The target is a phage tail terminator protein from Vibrio; proteins of this family cap the finished tail tube of long-tailed phages. The chain shown may be only one domain of it.

Every structure and binding outcome described here is a computer prediction, not a laboratory measurement.

Target sequence: MRVQDFLADKLVGASTDLDFDPIIGRTVFVGFLPGKITEGLLFTTNGQINKNHYTQLHEGTVQIVYRCSNAAKSARVMRQVTHALSGFEFGNLETDSVRILKFLARAEPLVYPRQESGLYEASVNFDVVCSFKETY

The binder is a nanobody, numbered sequentially along the chain shown.

Starting design: QVQLVESGGGLVQAGGSLRLSCAASGSISSFLAAGWYRQAPGKQRELVAAITLSGFTKYADSVKGRFTLSRDNAKNTVYLQMNSLKPEDTAVYYCNVYTYERYWGQGTQVTVSS

The site combines one face of a helix (Asp5, Asp9, Val12, Gly13), a strand edge (Phe29, Val30) and nearby loops (Met1, Arg2, and Asp21 to Gly25). It is greasy, with acidic side chains spread through it. In the starting model, CDR1 of the binder lies near Asp5, Val30 and Ile24, CDR2 runs along the helix, and CDR3 reaches Arg2, Asp5 and the stretch from Ile24 to Val30. Lys58 of the binder forms a salt bridge with target Asp21.

## Design 1: L32F/Y100V

Leu32, in CDR1, touches target Asp5 and Val30. Tyr100, in CDR3, lies against Arg2, Asp5 and Val30 and hydrogen-bonds to the first two. With L32F/Y100V, the affinity of the binder for the target is predicted to fall sharply, so the starting design remains the running best. Neither new side chain has a reliable modelled position. Valine cannot make tyrosine's hydrogen bonds, a likely part of the loss.

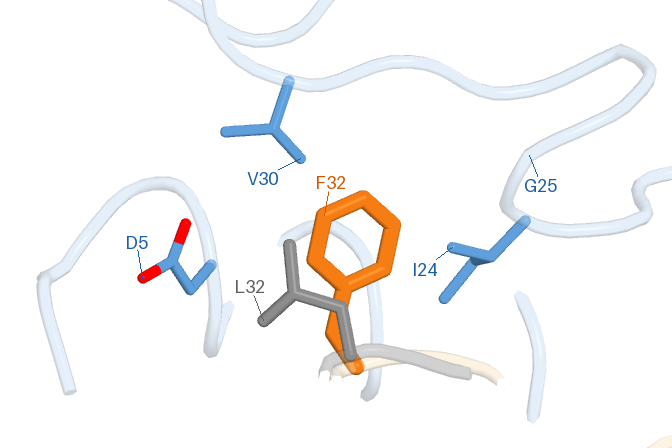
L32F laid onto the earlier pose, near target Asp5, Ile24 and Val30; the old side chain is gray, the new one orange and target residues blue. Dashes in these pictures mark polar contacts in a single prediction; the discussion ignores those that don't recur across predictions.

## Design 2: S54R/Y100F

Ser54, in CDR2, hydrogen-bonds to target Asp9 through both its backbone and its side chain; Tyr100 is the CDR3 residue bonded to Arg2 and Asp5. The S54R/Y100F variant should, by prediction, bind the target far less tightly than the running best, which stays in place. The new contacts can't be placed with confidence. Phenylalanine keeps the ring but lacks the hydroxyl, which may matter beside two charged residues.

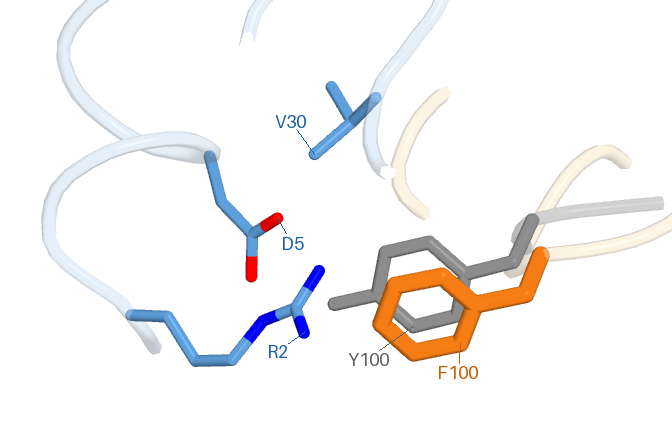
Y100F laid onto the earlier pose, with target Arg2, Asp5 and Val30.

## Design 3: S54T/Y100F

Threonine now replaces Ser54, keeping a hydroxyl where the serine bonds to Asp9, and Y100F again removes the one near Arg2 and Asp5. With S54T/Y100F, the overall complex is predicted to be much more loosely bound, and the running best is unchanged. Neither residue is placed reliably. The missing tyrosine hydroxyl is again a plausible factor, though the mutations are not separated.

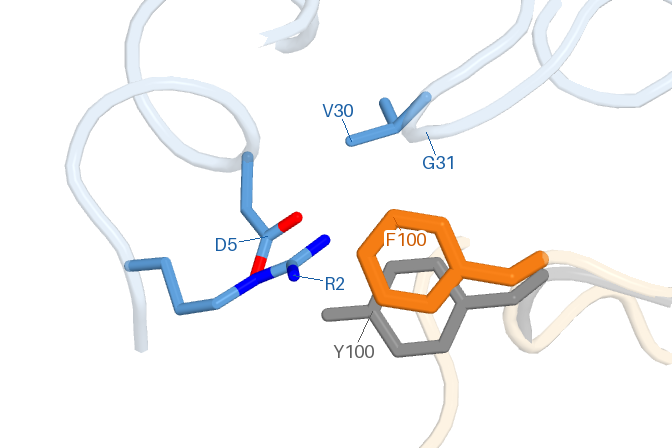
Y100F laid onto the earlier pose, with target Arg2, Asp5 and Val30.

## Design 4: L53R/Y98N

Leu53, in CDR2, touches Met1 and makes a backbone hydrogen bond to Asp9. Tyr98, in CDR3, covers Ile24, Gly25 and Phe29, and its side chain bonds to the backbone of Val30. With L53R/Y98N, the predicted affinity of the binder for the target falls steeply; the running best stands. No dependable contacts emerge. Asparagine is small and polar, so it probably covers this greasy patch poorly; arginine's share is unclear.

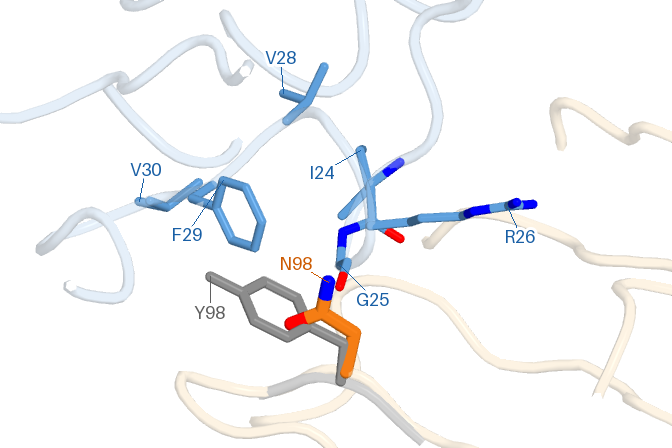
Y98N laid onto the earlier pose, with target Ile24, Gly25, Phe29 and Val30.

## Design 5: S54G/Y100F

Glycine removes the Ser54 side chain, and with it that side chain's hydrogen bond to Asp9, while Y100F takes the hydroxyl from the residue facing Arg2 and Asp5. The S54G/Y100F variant is predicted to bind the target far less tightly than the running best, which carries on unchanged. The model gives no firm position for either residue. Both mutations remove hydrogen-bonding groups, which may explain the direction of the change but not each one's share.

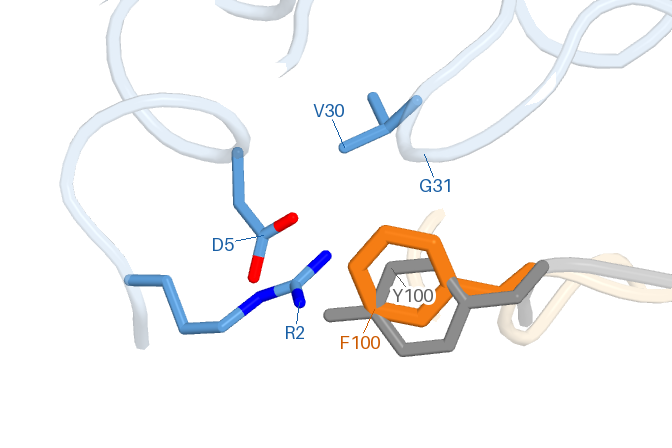
Y100F laid onto the earlier pose, with target Arg2, Asp5 and Val30.

## Design 6: F56A/Y100P

Phe56, in CDR2, rests on Val12 and Gly13 of the target helix, and Tyr100 holds its place by Arg2, Asp5 and Val30. With F56A/Y100P, the overall complex is predicted to be far more loosely bound, so the running best is kept. Neither replacement settles into a trustworthy position. Both mutations discard an aromatic ring, so lost contact area is a reasonable inference.

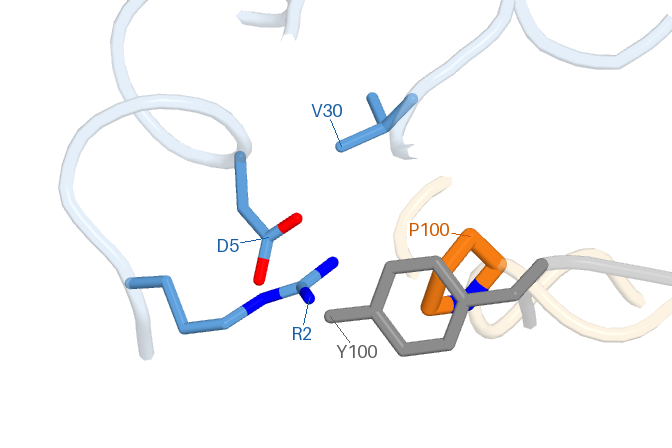
Y100P near target Arg2, Asp5 and Val30.

## Design 7: S54L/F56I

Ser54 still has its backbone and side-chain hydrogen bonds to Asp9, and Phe56 its contact with Val12 and Gly13. With S54L/F56I, the affinity of the binder for the target is predicted to rise, and this design becomes the running best. Leu54 keeps the backbone bond to Asp9 and reaches Met1, Phe6 and Thr95, while Ile56 still covers Val12 and Gly13. Lys58 also gains a hydrogen bond to the backbone of Pro22. Greasy contact at 54 probably outweighs the lost serine side-chain bond, though the pair was changed together.

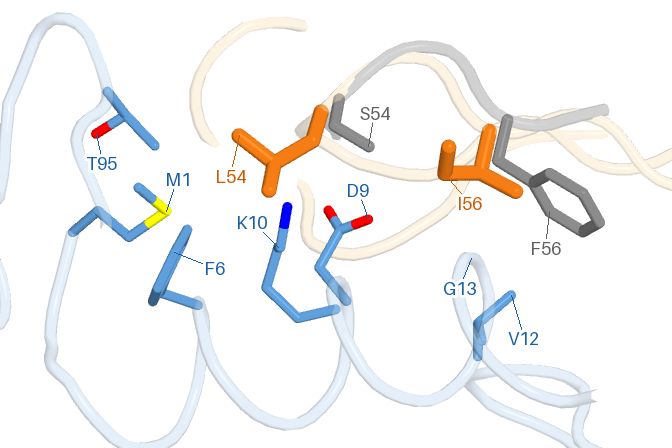
S54L and F56I with target Met1, Phe6, Asp9, Val12, Gly13 and Thr95.

## Design 8: Y98N/R102K

Tyr98 spans Ile24, Gly25 and Phe29 and bonds to the Val30 backbone; Arg102, also in CDR3, rests against Gly25. The Y98N/R102K variant should, on these predictions, bind the target much less tightly than the running best, which is retained. Neither side chain is modelled with confidence. Lysine keeps the positive charge, whereas asparagine loses the aromatic surface, a likely contributor.

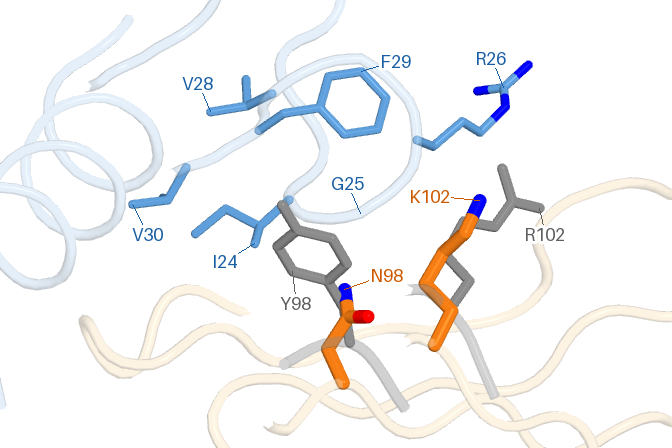
Y98N and R102K laid onto the earlier pose, with target Ile24, Gly25, Phe29 and Val30.

## Design 9: L32Y/Y98W

Leu32 touches Asp5 and Val30, and Tyr98 combines its greasy contacts with a hydrogen bond to the Val30 backbone. With L32Y/Y98W, the overall complex is predicted to be far more loosely bound; the running best does not move. Neither aromatic replacement has a reliable placement. Both are bulkier than the residues they replace, so crowding is possible but not shown.

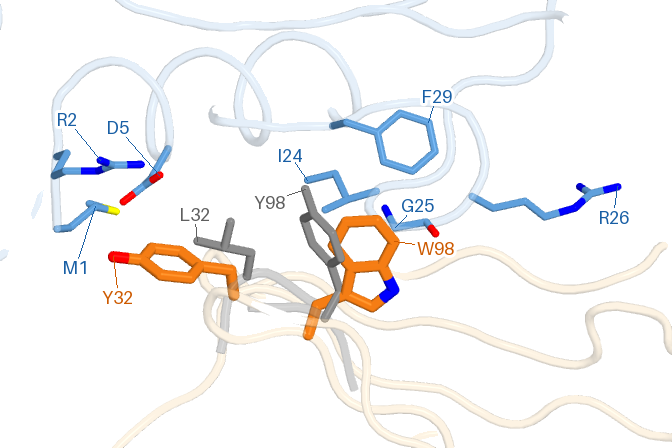
L32Y and Y98W laid onto the earlier pose, with target Asp5, Ile24, Gly25 and Phe29.

## Design 10: L53I/L54V

These CDR2 neighbors each make a backbone hydrogen bond to Asp9. Leu53 also touches Met1, and Leu54 reaches Met1, Phe6, Asp9 and Thr95. With L53I/L54V, the affinity of the binder for the target is predicted to fall heavily, leaving the running best as it was. Ile53 keeps only Met1 and Val54 only Asp9; both backbone bonds disappear, as does Ile56's contact with Val12. The side chains remain greasy, so the loss more likely reflects their changed shape and those missing contacts.

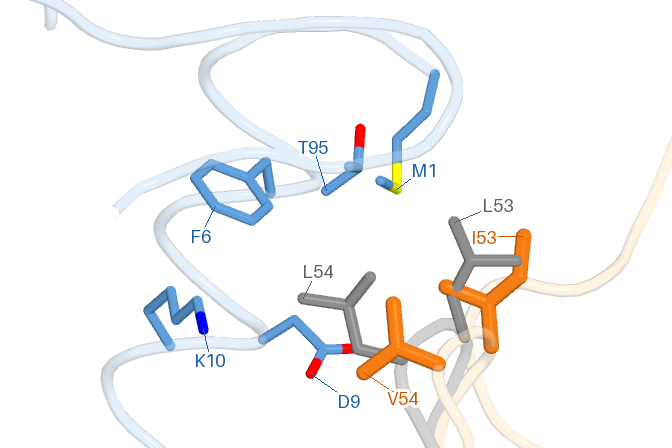
L53I and L54V with target Met1, Phe6, Asp9 and Thr95.

## Design 11: L32I/R102K

Leu32 lies against Asp5 and Val30, and Arg102 against Gly25. The L32I/R102K variant is predicted to bind the target far less tightly than the running best, which is carried forward. Ile32 touches Asp5 and Ile24 but loses Val30. Lys102 keeps Gly25 and adds a hydrogen bond to its backbone. These modest contact changes do not explain so large a drop.

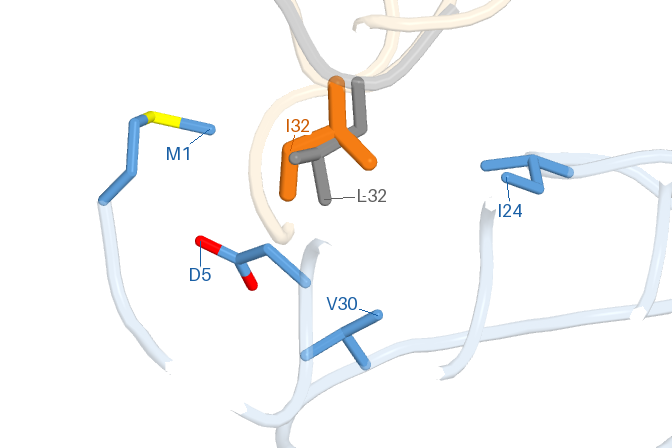
L32I with target Asp5, Ile24 and Val30.

## Design 12: L32I/L53K

L32I returns at the CDR1 position facing Asp5 and Val30, joined by lysine in place of Leu53, which touches Met1 and bonds to Asp9 through its backbone. With L32I/L53K, the overall complex is predicted to be much more loosely bound, and the running best holds. Neither residue has a dependable position, so the contacts offer no explanation. A positive charge near Asp9 is evidently not sufficient here.

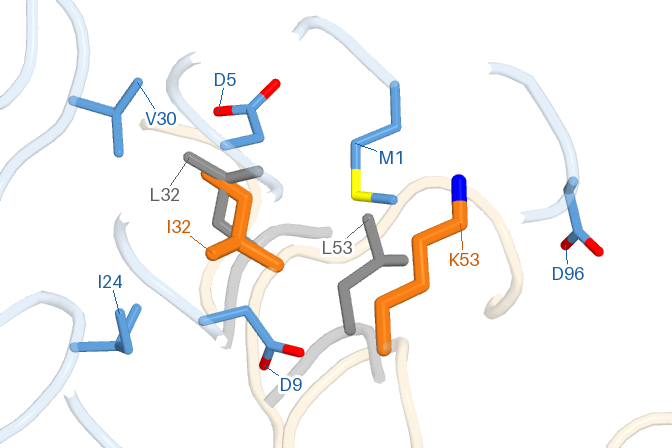
L32I and L53K with target Met1, Asp5, Asp9 and Val30.

## Design 13: L53R/R102H

Leu53 has its Met1 contact and backbone bond to Asp9, and Arg102 its contact with Gly25. With L53R/R102H, the affinity of the binder for the target is predicted to rise, making this the running best. Arg53 preserves both of Leu53's interactions. His102 stays on Gly25 and adds a side-chain hydrogen bond to its backbone, while Lys58 now also touches Val12. Arginine's positive charge may suit this acidic neighborhood, but the two mutations are not separated.

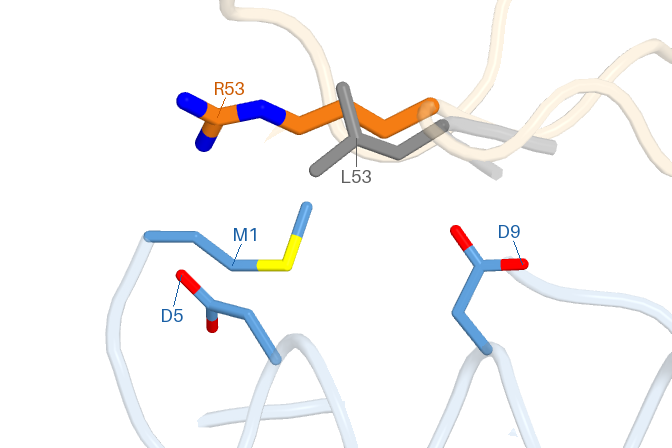
L53R with target Met1, Asp5 and Asp9.

## Design 14: L54S/T57I

In the running best, Leu54 touches Met1, Phe6 and Asp9 and keeps its backbone bond to Asp9. Thr57, also in CDR2, has no steady target contact. The L54S/T57I variant should, by prediction, bind the target about as well as the running best, which is kept. Ser54 gives up the greasy contacts but bonds to Asp9 through both backbone and side chain; Ile57 still touches nothing steadily. The exchange at 54 may roughly balance.

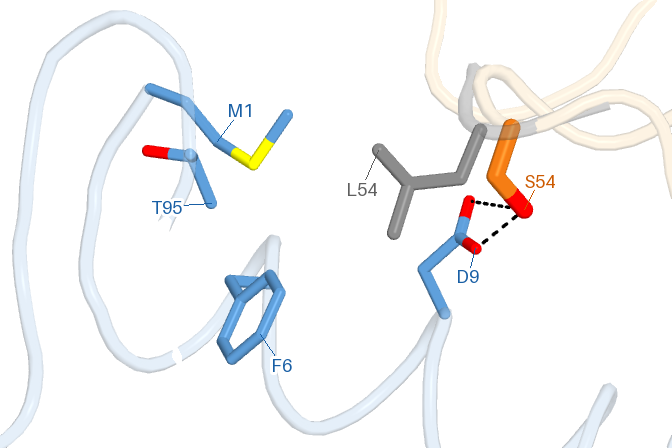
L54S with target Met1, Phe6, Asp9 and Thr95.

## Design 15: T52S/Y98D

Thr52, in CDR2, hydrogen-bonds to Asp9 and touches Ile24, while Tyr98 covers Ile24, Gly25 and Phe29 and bonds to the Val30 backbone. With T52S/Y98D, the overall complex is predicted to be far more loosely bound, so the running best remains. Neither side chain is placed reliably. Aspartate is small and charged, a probable mismatch for the greasy surface under Tyr98.

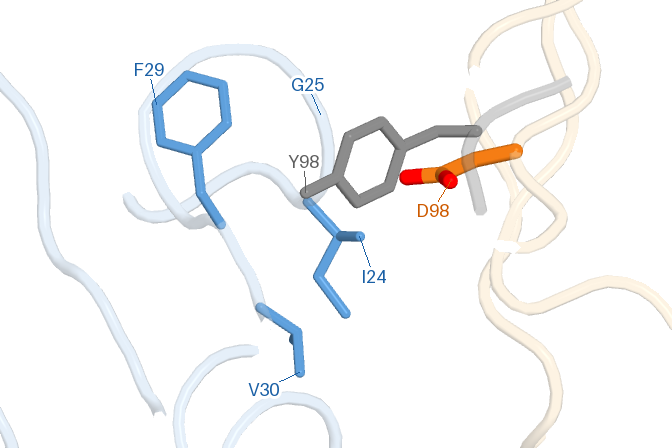
Y98D laid onto the earlier pose, with target Ile24, Gly25, Phe29 and Val30.

## Design 16: Y98F/Y100L

Both CDR3 tyrosines pair ring contacts with hydrogen bonds: Tyr98 to the Val30 backbone, Tyr100 to Arg2 and Asp5. With Y98F/Y100L, the affinity of the binder for the target is predicted to drop sharply, and the running best stays. Phe98 retains Ile24, Gly25 and Phe29 but not the bond. Leu100 leaves its old partners for Phe32, and Lys58 loses contacts with Pro22 and Ile23. Lost polar interactions are the likeliest common thread.

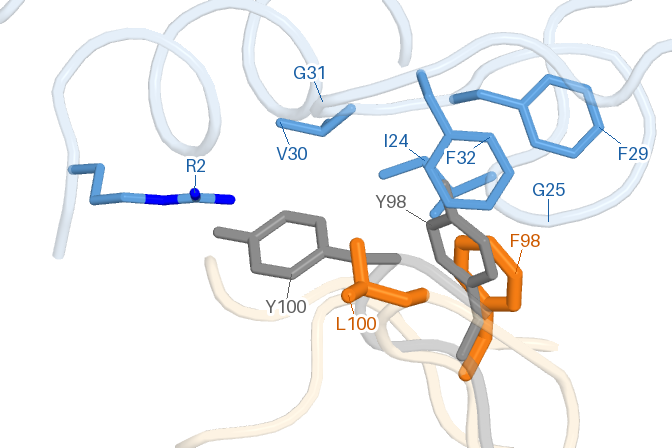
Y98F and Y100L with target Arg2, Ile24, Phe29, Val30 and Phe32.

## Design 17: T52Y/Y100S

Thr52 bonds to Asp9 and touches Ile24; Tyr100 engages Arg2, Asp5 and Val30. The T52Y/Y100S variant is predicted to bind the target less tightly than the running best, which is not replaced. Tyr52 reaches Val12 and Ile24 and bonds to the Ile24 backbone, but loses Asp9. Ser100 touches only Phe32. Arg53 gains a salt bridge with Asp5, yet Tyr98 loses its bond to Val30. The new contacts probably don't repay those lost.

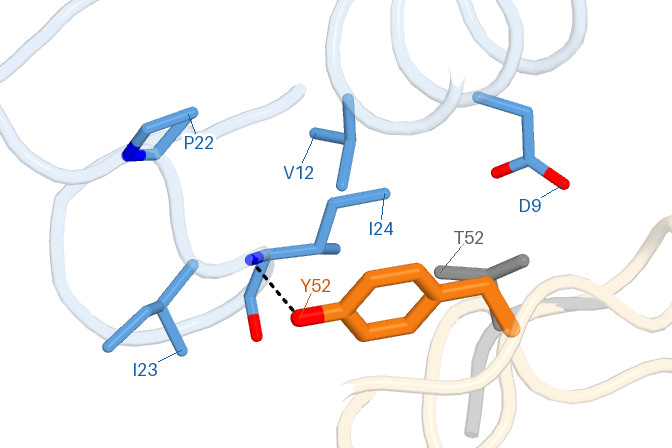
T52Y with target Asp9, Val12, Ile23 and Ile24.

## The design that stands

The overall best is the L53R/R102H design, which also carries S54L/F56I. It is predicted to bind far more tightly than the starting design, with moderate confidence in its modelled interface.

Final design: QVQLVESGGGLVQAGGSLRLSCAASGSISSFLAAGWYRQAPGKQRELVAAITRLGITKYADSVKGRFTLSRDNAKNTVYLQMNSLKPEDTAVYYCNVYTYEHYWGQGTQVTVSS

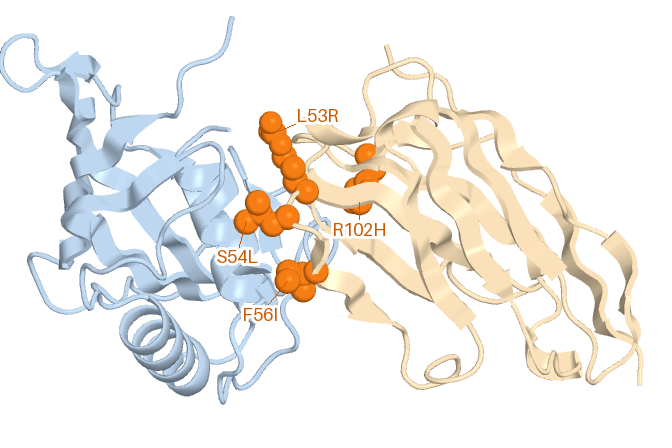
The whole final complex, with the target pale blue, the binder pale orange and the side chains that differ from the start shown as orange spheres.

## What this target wants from a binder

The predictions favor keeping both CDR3 tyrosines. Position 98 wants an aromatic ring over Ile24, Gly25 and Phe29 plus a hydroxyl that can bond to the Val30 backbone. Position 100 wants a ring and hydroxyl beside Arg2 and Asp5. Every replacement tried at either position came with a predicted loss, though always alongside another mutation. Leu32 looks equally worth keeping: phenylalanine, tyrosine and isoleucine all appeared only in weaker designs, again with partners.

Along the helix, position 54 accepts leucine, for greasy contact with Met1 and Phe6, or serine, for bonding to Asp9. Position 56 suits a greasy side chain over Val12 and Gly13, with isoleucine in the best design. Arginine at 53 and histidine at 102 improved the prediction together, so neither can claim the credit alone. Thr52 and Lys58 are best left in place, Thr52 for its bond to Asp9 and Lys58 for its salt bridge with Asp21; Lys58 itself was never varied.

What to avoid is small, polar or acidic side chains at 98, loss of the hydroxyl at 100, and reshaping 53 and 54 together in ways that cost their backbone bonds to Asp9. Testing the paired mutations singly would settle much of the remaining doubt.